The target is a globin domain-containing protein from Hyphomicrobiales.

Target sequence: MYKDDDVQRIRDSFAHLHRRKAETGAIFYNRLFEIAPEVRPLFKGDIKAQGAKLMETLTVALATLNDREGLAILLRRLGRQHKGYGVKESHYDSVREALIWTLRTSLGDAFTPRVEQAWTRLYADIASIMIAASHED

Starting antibody Fv, with heavy (HC) and light (LC) chains each numbered sequentially: VH: QVQLVQSGAEVKKPGASVKVSCKAFGYTDLMDNSHWVRQAPGQGLEWVGWINTKNGKTNYAQKFQGRVTMTRDTSISTAYMELSRLRSDDTAVYYCARQHFLTPFLYIWGQGTMVTVSS VL: DIQMTQSPSSVSASVGDRVTIACRASESIHKFLNWYQQRPGKAPQLLIYAAQYLASGVPSRFSGSGSGTDFTLTINSLQPEDFATYYCQQVLTDDWTFGGGTKLEIK

Co-folded model of the target and the binder:
């Protein structure tokens, strides 16, 4: 359950990252590959280009954040796609760690405990929906 | 940096089949979906379907079910679309386009392949 | 099957003008709408995704808005390279659907 001020904290912090989406995405994938090196072979291209696509995906998710039905449709689709590509549940923890690292690194002092808490809750909900969808058929 | 290059124009008779190729140059994610979109002369865009380049899963528009087959050869980074039992109203430019598996949009397009169906 | 209707089908405008193009879905597609630009003789290019976000390299004179069923593409201070055909696209369902297009012509 998201409070309106938590939604605003997420949108404000994400707007900052979106303006630098290639750099932000590179920070994310570099950290993810440190934590979970077994996923690196899935990514053959320029890390900045891959990172920009991740930020575009997050942009779509956050555009639907106040639209429960739209967000659920997106997240169920992503969950089934990730299972089809061999992504495991343990990878969601690695993604969480890489995401929080990226936010902290990119936002500096703006990454307050309240902003961290808001993102941590959001990611837990996203991961829960995606994992549940990966078990549907 | 990433470029999609399609095979050349084709002229076919009604009832024949055509197979169009789309080769990727540069780095693409193997998990991308390769889409096909066609455009009849002077008309709008019509989605035909996609194939996942890694696992070969397909999804075809209902209008094309039974007439379209999409395949790929990962060793040469090439996707194919074959359309059978051609009719004159299949005359169109056929585009390939890529969707990164995380994003719901077509971020890079090929140059198009003109397929003309005439008797 | 979700139908996408664009209006107008064509518009004539001058460099420097502000142009607005509409796209309507037959049922709610939330924010699952993209805009593409197709210049004459060229393949389409992604312009806007998620109804309002500019693709990489797209000038800030382009903007998108809307959710649900009604969407708008706006071009502020029209430039010569903006004369093209614009297509909306729904990506809510597994069968992606384009609008009929809006041709923007120089006056």
């Amino acid at each position: 359950m998201y409070k309106d001020d938590d939604v605003q904290r997420i949108r404000d912090s994400f707007a900052h990252l979106h303006r630098r989406k290639a750099e932000t995405g590179a920070i994310f994938y570099n950290r993810l590959f440190e934590i979970a090196p077994e996923v690196r072979p899935l990514f053959k291209g320029d890390i900045k280009a891959q990172g920009a696509k991740l930020m575009e995906t997050l942009t779509v998710a956050l555009a639907t954040l106040n639209d429960r039905e739209g967000l659920a449709i997106l997240l169920r689709r992503l969950g089934r796609q990730h299972k089809g590509y061999g992504v495991k549940e343990s990878h969601y923890d690695s993604v969480r760690e890489a995401l929080i690292w990226t936010l902290r690194t990119s936002l500096g002092d703006a990454f307050t405990p309240r902003v961290e808490q808001a993102w941590t809750r959001l990611y837990a909900d996203i991961a829960s929906i995606m994992i549940a969808a990966s078990h549907e058929d | 940096q990433v470029q999609l290059v399609q095979s050349g124009a084709e002229v076919k008779k009604p009832g024949a089949s055509v197979k169009v190729s789309c080769k990727a140059f540069g780095y693409t994610d193997l998990m991308d979906n390769s889409h096909w979109v066609r455009q009849a002369p002077g008309q709008g865009l019509e989605w035909v379907g996609w194939i996942n380049t890694k696992n070969g899963k397909t999804n075809y528009a209902q209008k094309f079910q039974g007439r379209v087959t999409m395949t790929r050869d990962t060793s040469i980074s090439t996707a194919y679309m074959e359309l059978s039992r051609l009719r004159s109203d299949d005359t169109a430019v056929y585009y390939c386009a890529r969707q990164h598996f995380l994003t719901p949009f077509l971020y890079i397009w090929g140059q198009g392949t003109m397929v003309t169906v005439s008797s | 099957d979700i139908q996408m209707t664009q209006s107008p089908s064509s518009v004539s405008a001058s460099v420097g003008d502000r142009v607005t193009i509409a796209c309507r879905a037959s049922e709610s597609i939330h924010k699952f709408l993209n805009w593409y630009q197709q210049r004459p003789g060229k393949a389409p290019q992604l312009l806007i995704y998620a109804a309002q976000y500019l693709a990489s390299g797209v000038p800030s004179r382009f903007s998108g808005s809307g959710s649900g069923t009604d969407f708008t593409l706006t071009i502020n201070s029209l430039q010569p390279e903006d004369f093209a055909t614009y297509y909306c696209q729904q990506v809510l369902t597994d069968d992606w659907t384009f609008g009929g297009g809006t041709k923007l012509e120089i006056k």

All structures and outcomes here are a model's predictions, plausible but untested by experiment.

Q: What happens to binding when the binder carries HC F101Y + HC T103V? In CDR-H3, the original phenylalanine rests on target Y85 and the threonine on target K53.

A: Binding probably improves, and both replacements are kept. HC Y101 holds on to target Y85 and adds a hydrogen bond to Q50, while HC V103 lies against target K53, E56 and T57. The added hydroxyl, the broader nonpolar packing or both may help.

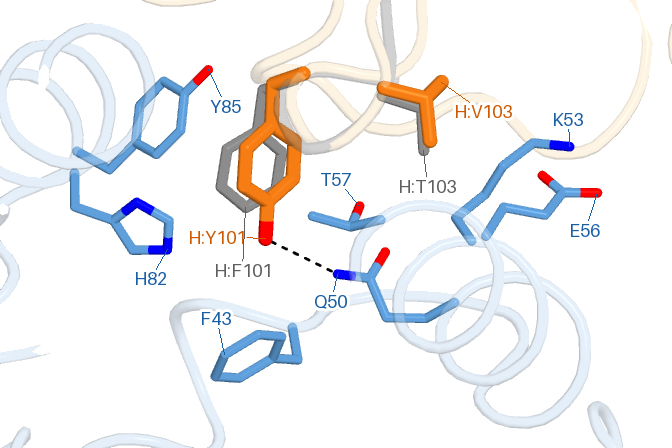
HC F101Y + HC T103V, old side chains gray and new ones orange, with target residues including Q50, K53 and Y85 in blue. In every panel, a dashed line is a polar contact in that particular model; a bond that most other predictions lack is treated as absent in the text.

Q: HC F105 in CDR-H3 touches target E56, and LC F32 in CDR-L1 covers target G70, I73 and L74. How does HC F105I + LC F32T look for binding?

A: Very poor; predicted binding falls far below the best design so far, and the pair is dropped. The model cannot place this variant reliably. Losing aromatic surface is a plausible cause, at either position or both.

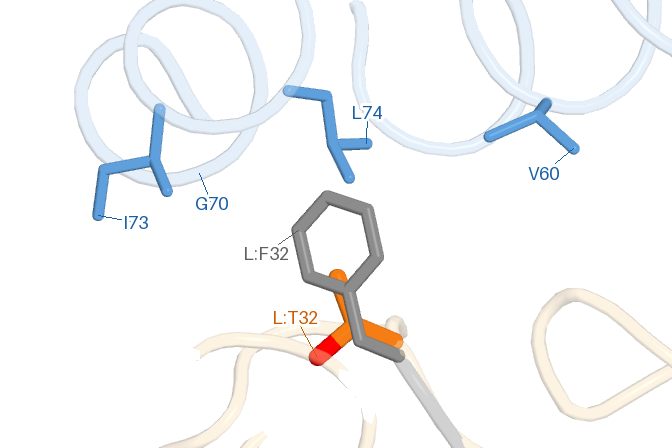
LC F32T beside target G70, I73 and L74.

Q: HC H100 hydrogen-bonds to target Q50 and touches K53. HC L102 lies against target K53 and L54, its backbone bonded to T57. Assume HC H100E + HC L102Q is introduced in CDR-H3. Is binding predicted to drop?

A: Yes, it is predicted to drop, so neither is kept. HC Q102 bonds to target T57 and reaches L78, but both HC E100 and HC Y101 lack the earlier bonds to target Q50. That loss may outweigh the new contacts.

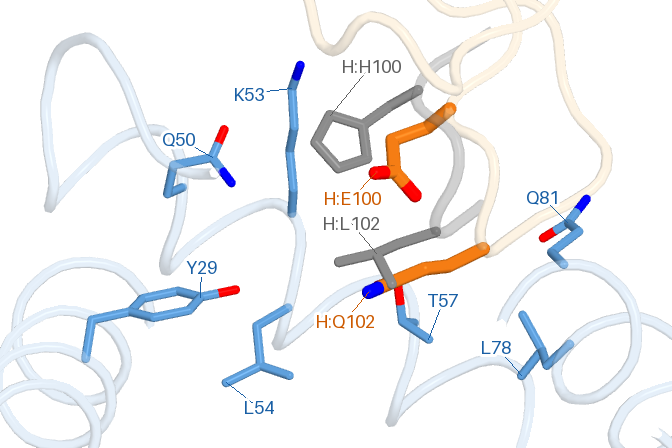
HC H100E + HC L102Q with target Q50, K53, T57 and L78.

Q: What happens to binding with HC H100L + HC Y101F? Both current residues hydrogen-bond to target Q50, and they touch target K53 and Y85 respectively.

A: Binding probably deteriorates sharply, and the pair is discarded. No dependable bound structure emerges. Neither new side chain can hydrogen-bond, which suggests that this part of CDR-H3 needs a polar anchor.

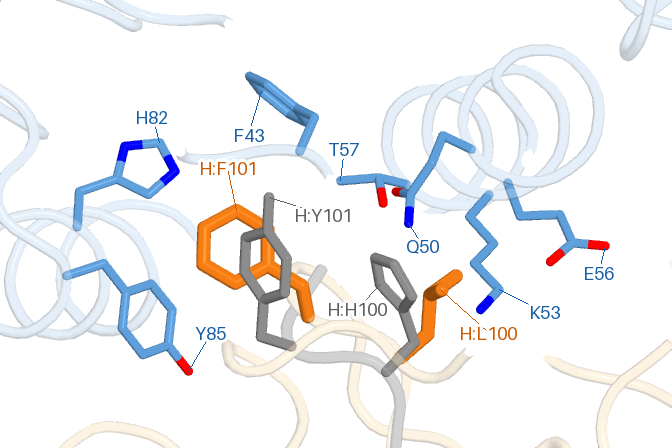
HC H100L + HC Y101F near target Q50, K53 and Y85.

Q: LC L92 in CDR-L3 leans on target I73 and bonds to R77 through its backbone. How does LC L92A look for binding?

A: Promising: predicted binding improves, making this the best design so far. The alanine only grazes target I73 and R77, so its own contacts do not explain the gain. LC F32 now reaches target V60 and T64, hinting that a smaller side chain lets the neighboring loop settle.

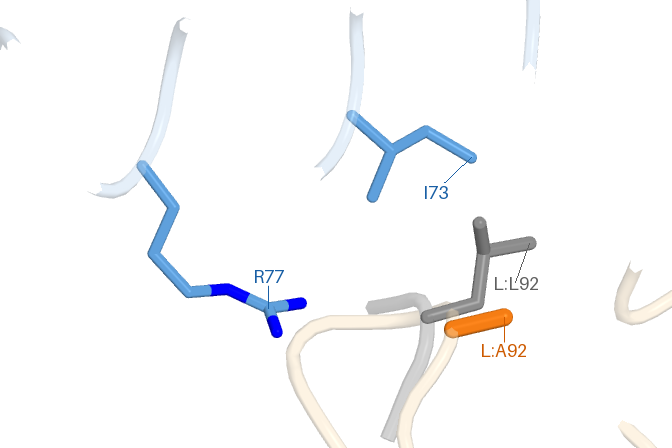
LC L92A with target I73 and R77.

Q: LC H30 in CDR-L1 hydrogen-bonds to target D67 and touches E69 and G70. The backbone of LC V91 in CDR-L3 bonds to target R77. Assuming LC H30E + LC V91E, is binding predicted to drop?

A: Yes, it is predicted to drop steeply, and both are set aside. The modelled placement is too uncertain for reading contacts. Glutamate beside acidic target D67 and E69 is probably repelled, although LC V91E may also contribute.

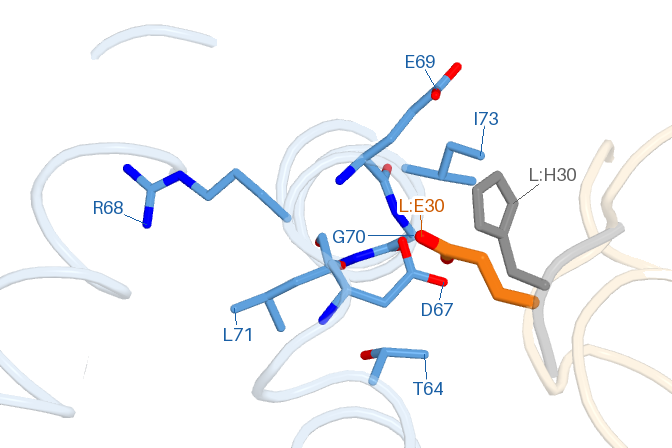
LC H30E, overlaid on the earlier design's pose, near target D67, E69 and G70.

Q: What happens to binding when CDR-H3 carries HC Y101W + HC Y107D? At this stage HC Y101 bonds to target Q50 and touches Q81, while HC Y107 rests on target K53.

A: Binding probably stays about level, so the best design so far stands. The tryptophan spreads across target Q81, H82 and Y85 without the Q50 bond. The aspartate forms a salt bridge with target K53 but sits near negatively charged E56. Gains and costs may cancel.

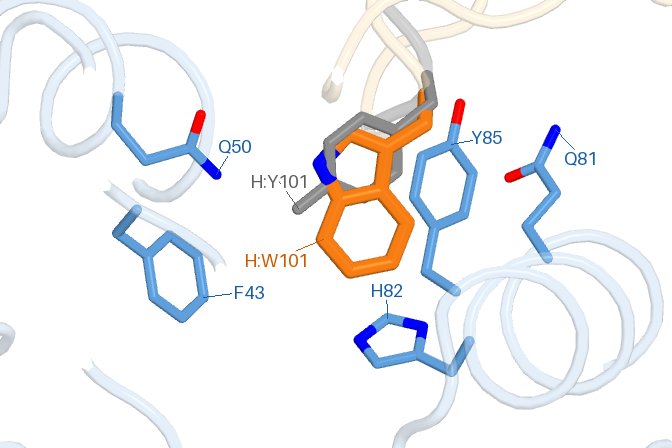
HC Y101W among target Q50, Q81, H82 and Y85.

Q: HC N52 in CDR-H2 just brushes target Q81, and LC Y53 in CDR-L2 contacts target T59. How does HC N52D + LC Y53F look?

A: Promising: binding is expected to improve, and both go forward. HC D52 hydrogen-bonds to target Q81 and Y85, LC F53 covers target T59 and A63, and HC Y101 switches its bond from target Q50 to H82. A carboxylate accepts hydrogen bonds well and a phenyl ring suits methyl groups, so either could help.

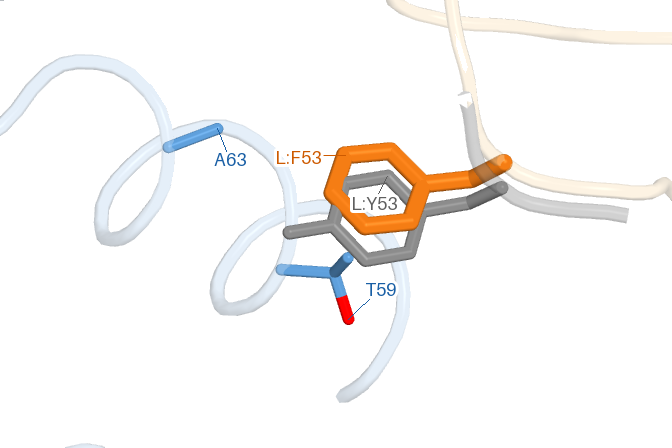
LC Y53F with target T59 and A63.

Q: HC D29 in CDR-H1 touches target K44. HC Y101 lies against target Q81, H82 and Y85, bonding to H82. Assume HC D29H + HC Y101S is introduced. Is binding predicted to drop?

A: Yes, a drop is predicted, and the pair is left behind. HC H29 leaves target K44 and scarcely reaches A49 and Q50. HC S101 keeps target Q81 and Y85 but loses H82. Serine may be too short, and removing an acid near a lysine may also hurt.

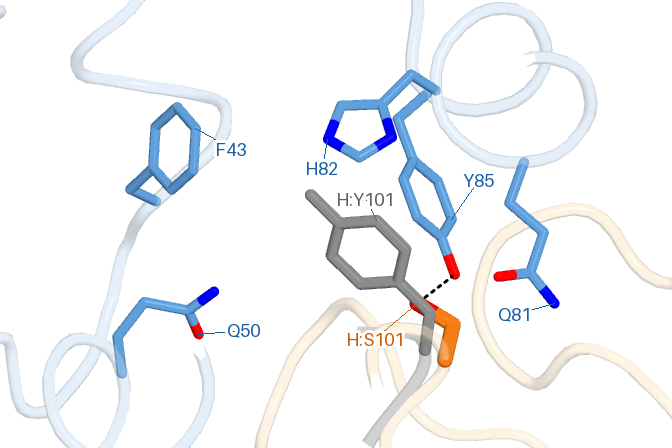
HC Y101S near target Q81, H82 and Y85.

Q: What happens to binding with HC N55H + LC Y49H? The CDR-H2 asparagine skims target G84 and Y85, while the framework tyrosine rests on target E56 and V60.

A: Binding probably deteriorates, so neither stays. HC H55 gains a bond to the backbone of target G84, but LC H49 loses target V60 and HC Y101 loses its bond to target H82. These losses plausibly dominate.

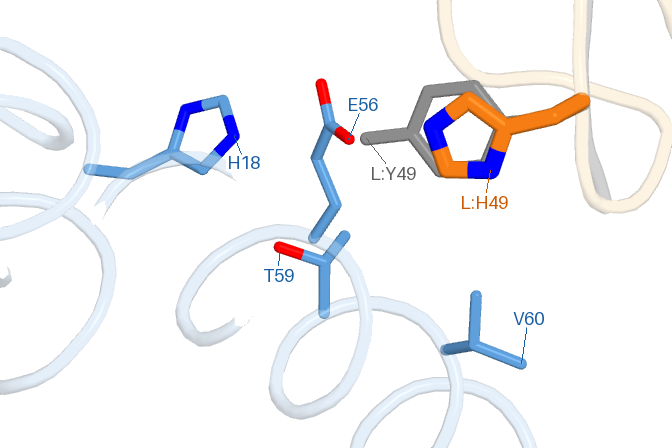
LC Y49H beside target E56, T59 and V60.

Q: HC M31 in CDR-H1 contacts target L42, F43 and Y85, and LC F32 covers target G70, I73 and L74. How does HC M31L + LC F32Y look?

A: Promising: modelled binding improves, giving a new best design so far. HC L31 retains target F43 and Y85. LC Y32 keeps the ring's packing and adds hydrogen bonds to the target backbone at G70 and L74. Its hydroxyl may help, but this trial does not separate the replacements.

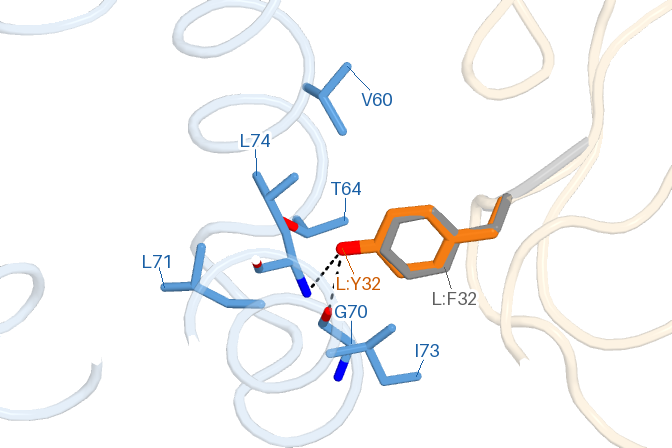
LC F32Y with target G70, I73 and L74.

Q: HC D52 hydrogen-bonds to target Y85, and LC Y49 still touches target E56 and V60. Assuming HC D52K + LC Y49H, is binding predicted to drop?

A: Yes, a large drop is predicted, and the pair is rejected. HC K52 touches target Y85 without bonding, and LC H49 hardly reaches target E56 or V60. This fares worse than the earlier LC Y49H pairing, suggesting an added cost from lysine, which cannot accept a hydrogen bond when charged. The two backgrounds differ, however.

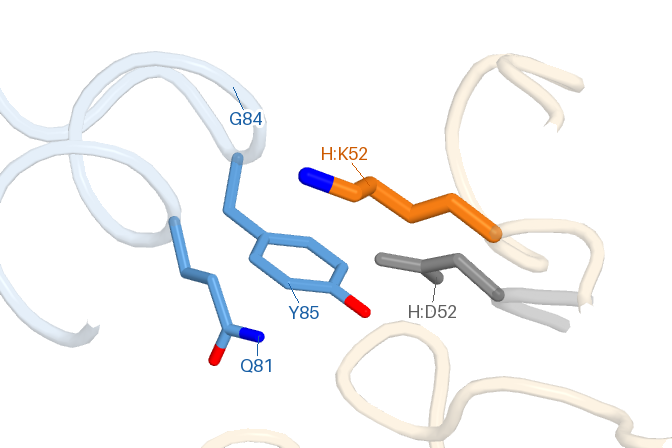
HC D52K near target Q81, G84 and Y85.

Q: What happens to binding when the binder carries HC L31S, replacing the leucine that nestles against target F43 and Y85?

A: Binding probably deteriorates, so leucine stays. Serine touches target Y85 and bonds to it through the backbone, but loses F43. This aromatic patch seems to prefer a larger, nonpolar partner.

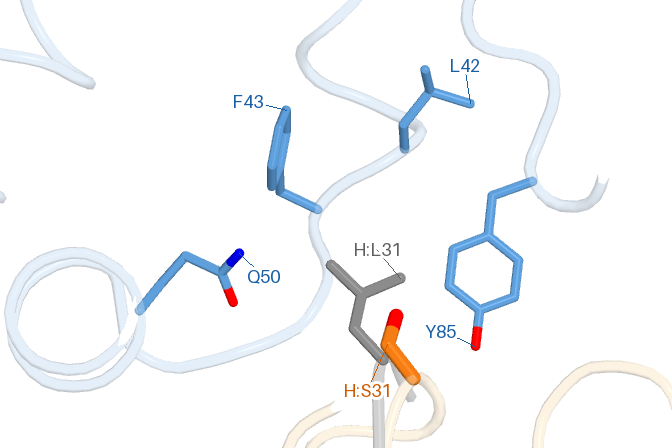
HC L31S with target L42, F43 and Y85.

Q: HC H100 lies against target Q50 and K53, hydrogen-bonding to Q50. How does HC H100P look?

A: Poor; predicted binding deteriorates, and histidine stays. Proline keeps target K53 but loses Q50, while HC Y27 comes away from target G45 and D46. The missing hydrogen bond is a likely cause, and proline may also reshape the loop.

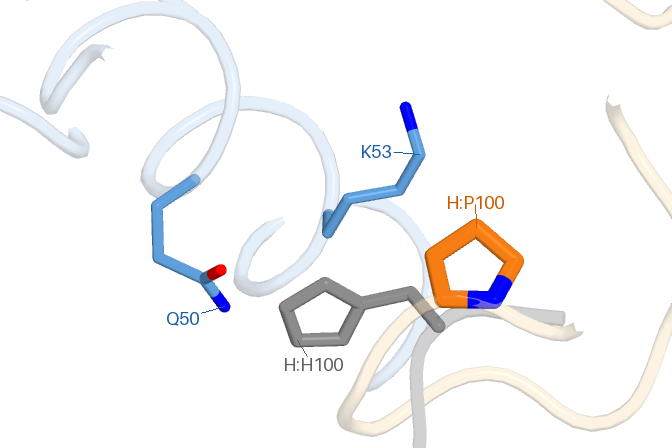
HC H100P with target Q50 and K53.

The best design overall carries HC M31L + HC N52D + HC F101Y + HC T103V + LC F32Y + LC Y53F + LC L92A. It is predicted to bind far better than the start, with a confidently modelled interface.

Final sequence: VH: QVQLVQSGAEVKKPGASVKVSCKAFGYTDLLDNSHWVRQAPGQGLEWVGWIDTKNGKTNYAQKFQGRVTMTRDTSISTAYMELSRLRSDDTAVYYCARQHYLVPFLYIWGQGTMVTVSS VL: DIQMTQSPSSVSASVGDRVTIACRASESIHKYLNWYQQRPGKAPQLLIYAAQFLASGVPSRFSGSGSGTDFTLTINSLQPEDFATYYCQQVATDDWTFGGGTKLEIK

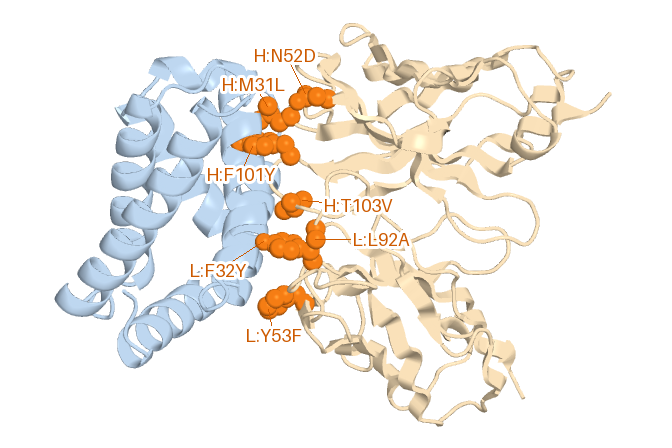
The final complex, target pale blue and binder pale orange, with side chains that differ from the start as orange spheres.

The predictions favor a CDR-H3 anchored by histidine at HC 100, bonded to target Q50; every trial replacing it fares worse. At HC 101 they favor a large aromatic with a polar group, facing target Q81, H82 and Y85. Around target Y85, a nonpolar HC 31 that also reaches target F43 and a hydrogen-bond acceptor at HC 52 appear useful. Nonpolar HC L102, V103 and F105 cover the target helix from K53 to T57.

On the light chain, the predictions favor histidine at LC 30 beside target D67, tyrosine at LC 32 against target G70 and L74, and a small residue at LC 92. Aromatic LC Y49 and F53 cover target T59, V60 and A63.

They disfavor an acid facing target D67 and E69, lysine at HC 52, serine at HC 31, and smaller substitutes for the rings at HC 101, HC 105, LC 32 and LC 49. Only the preferences at HC 31, HC 100 and LC 92 rest on single replacements; the others are inferred from pairs.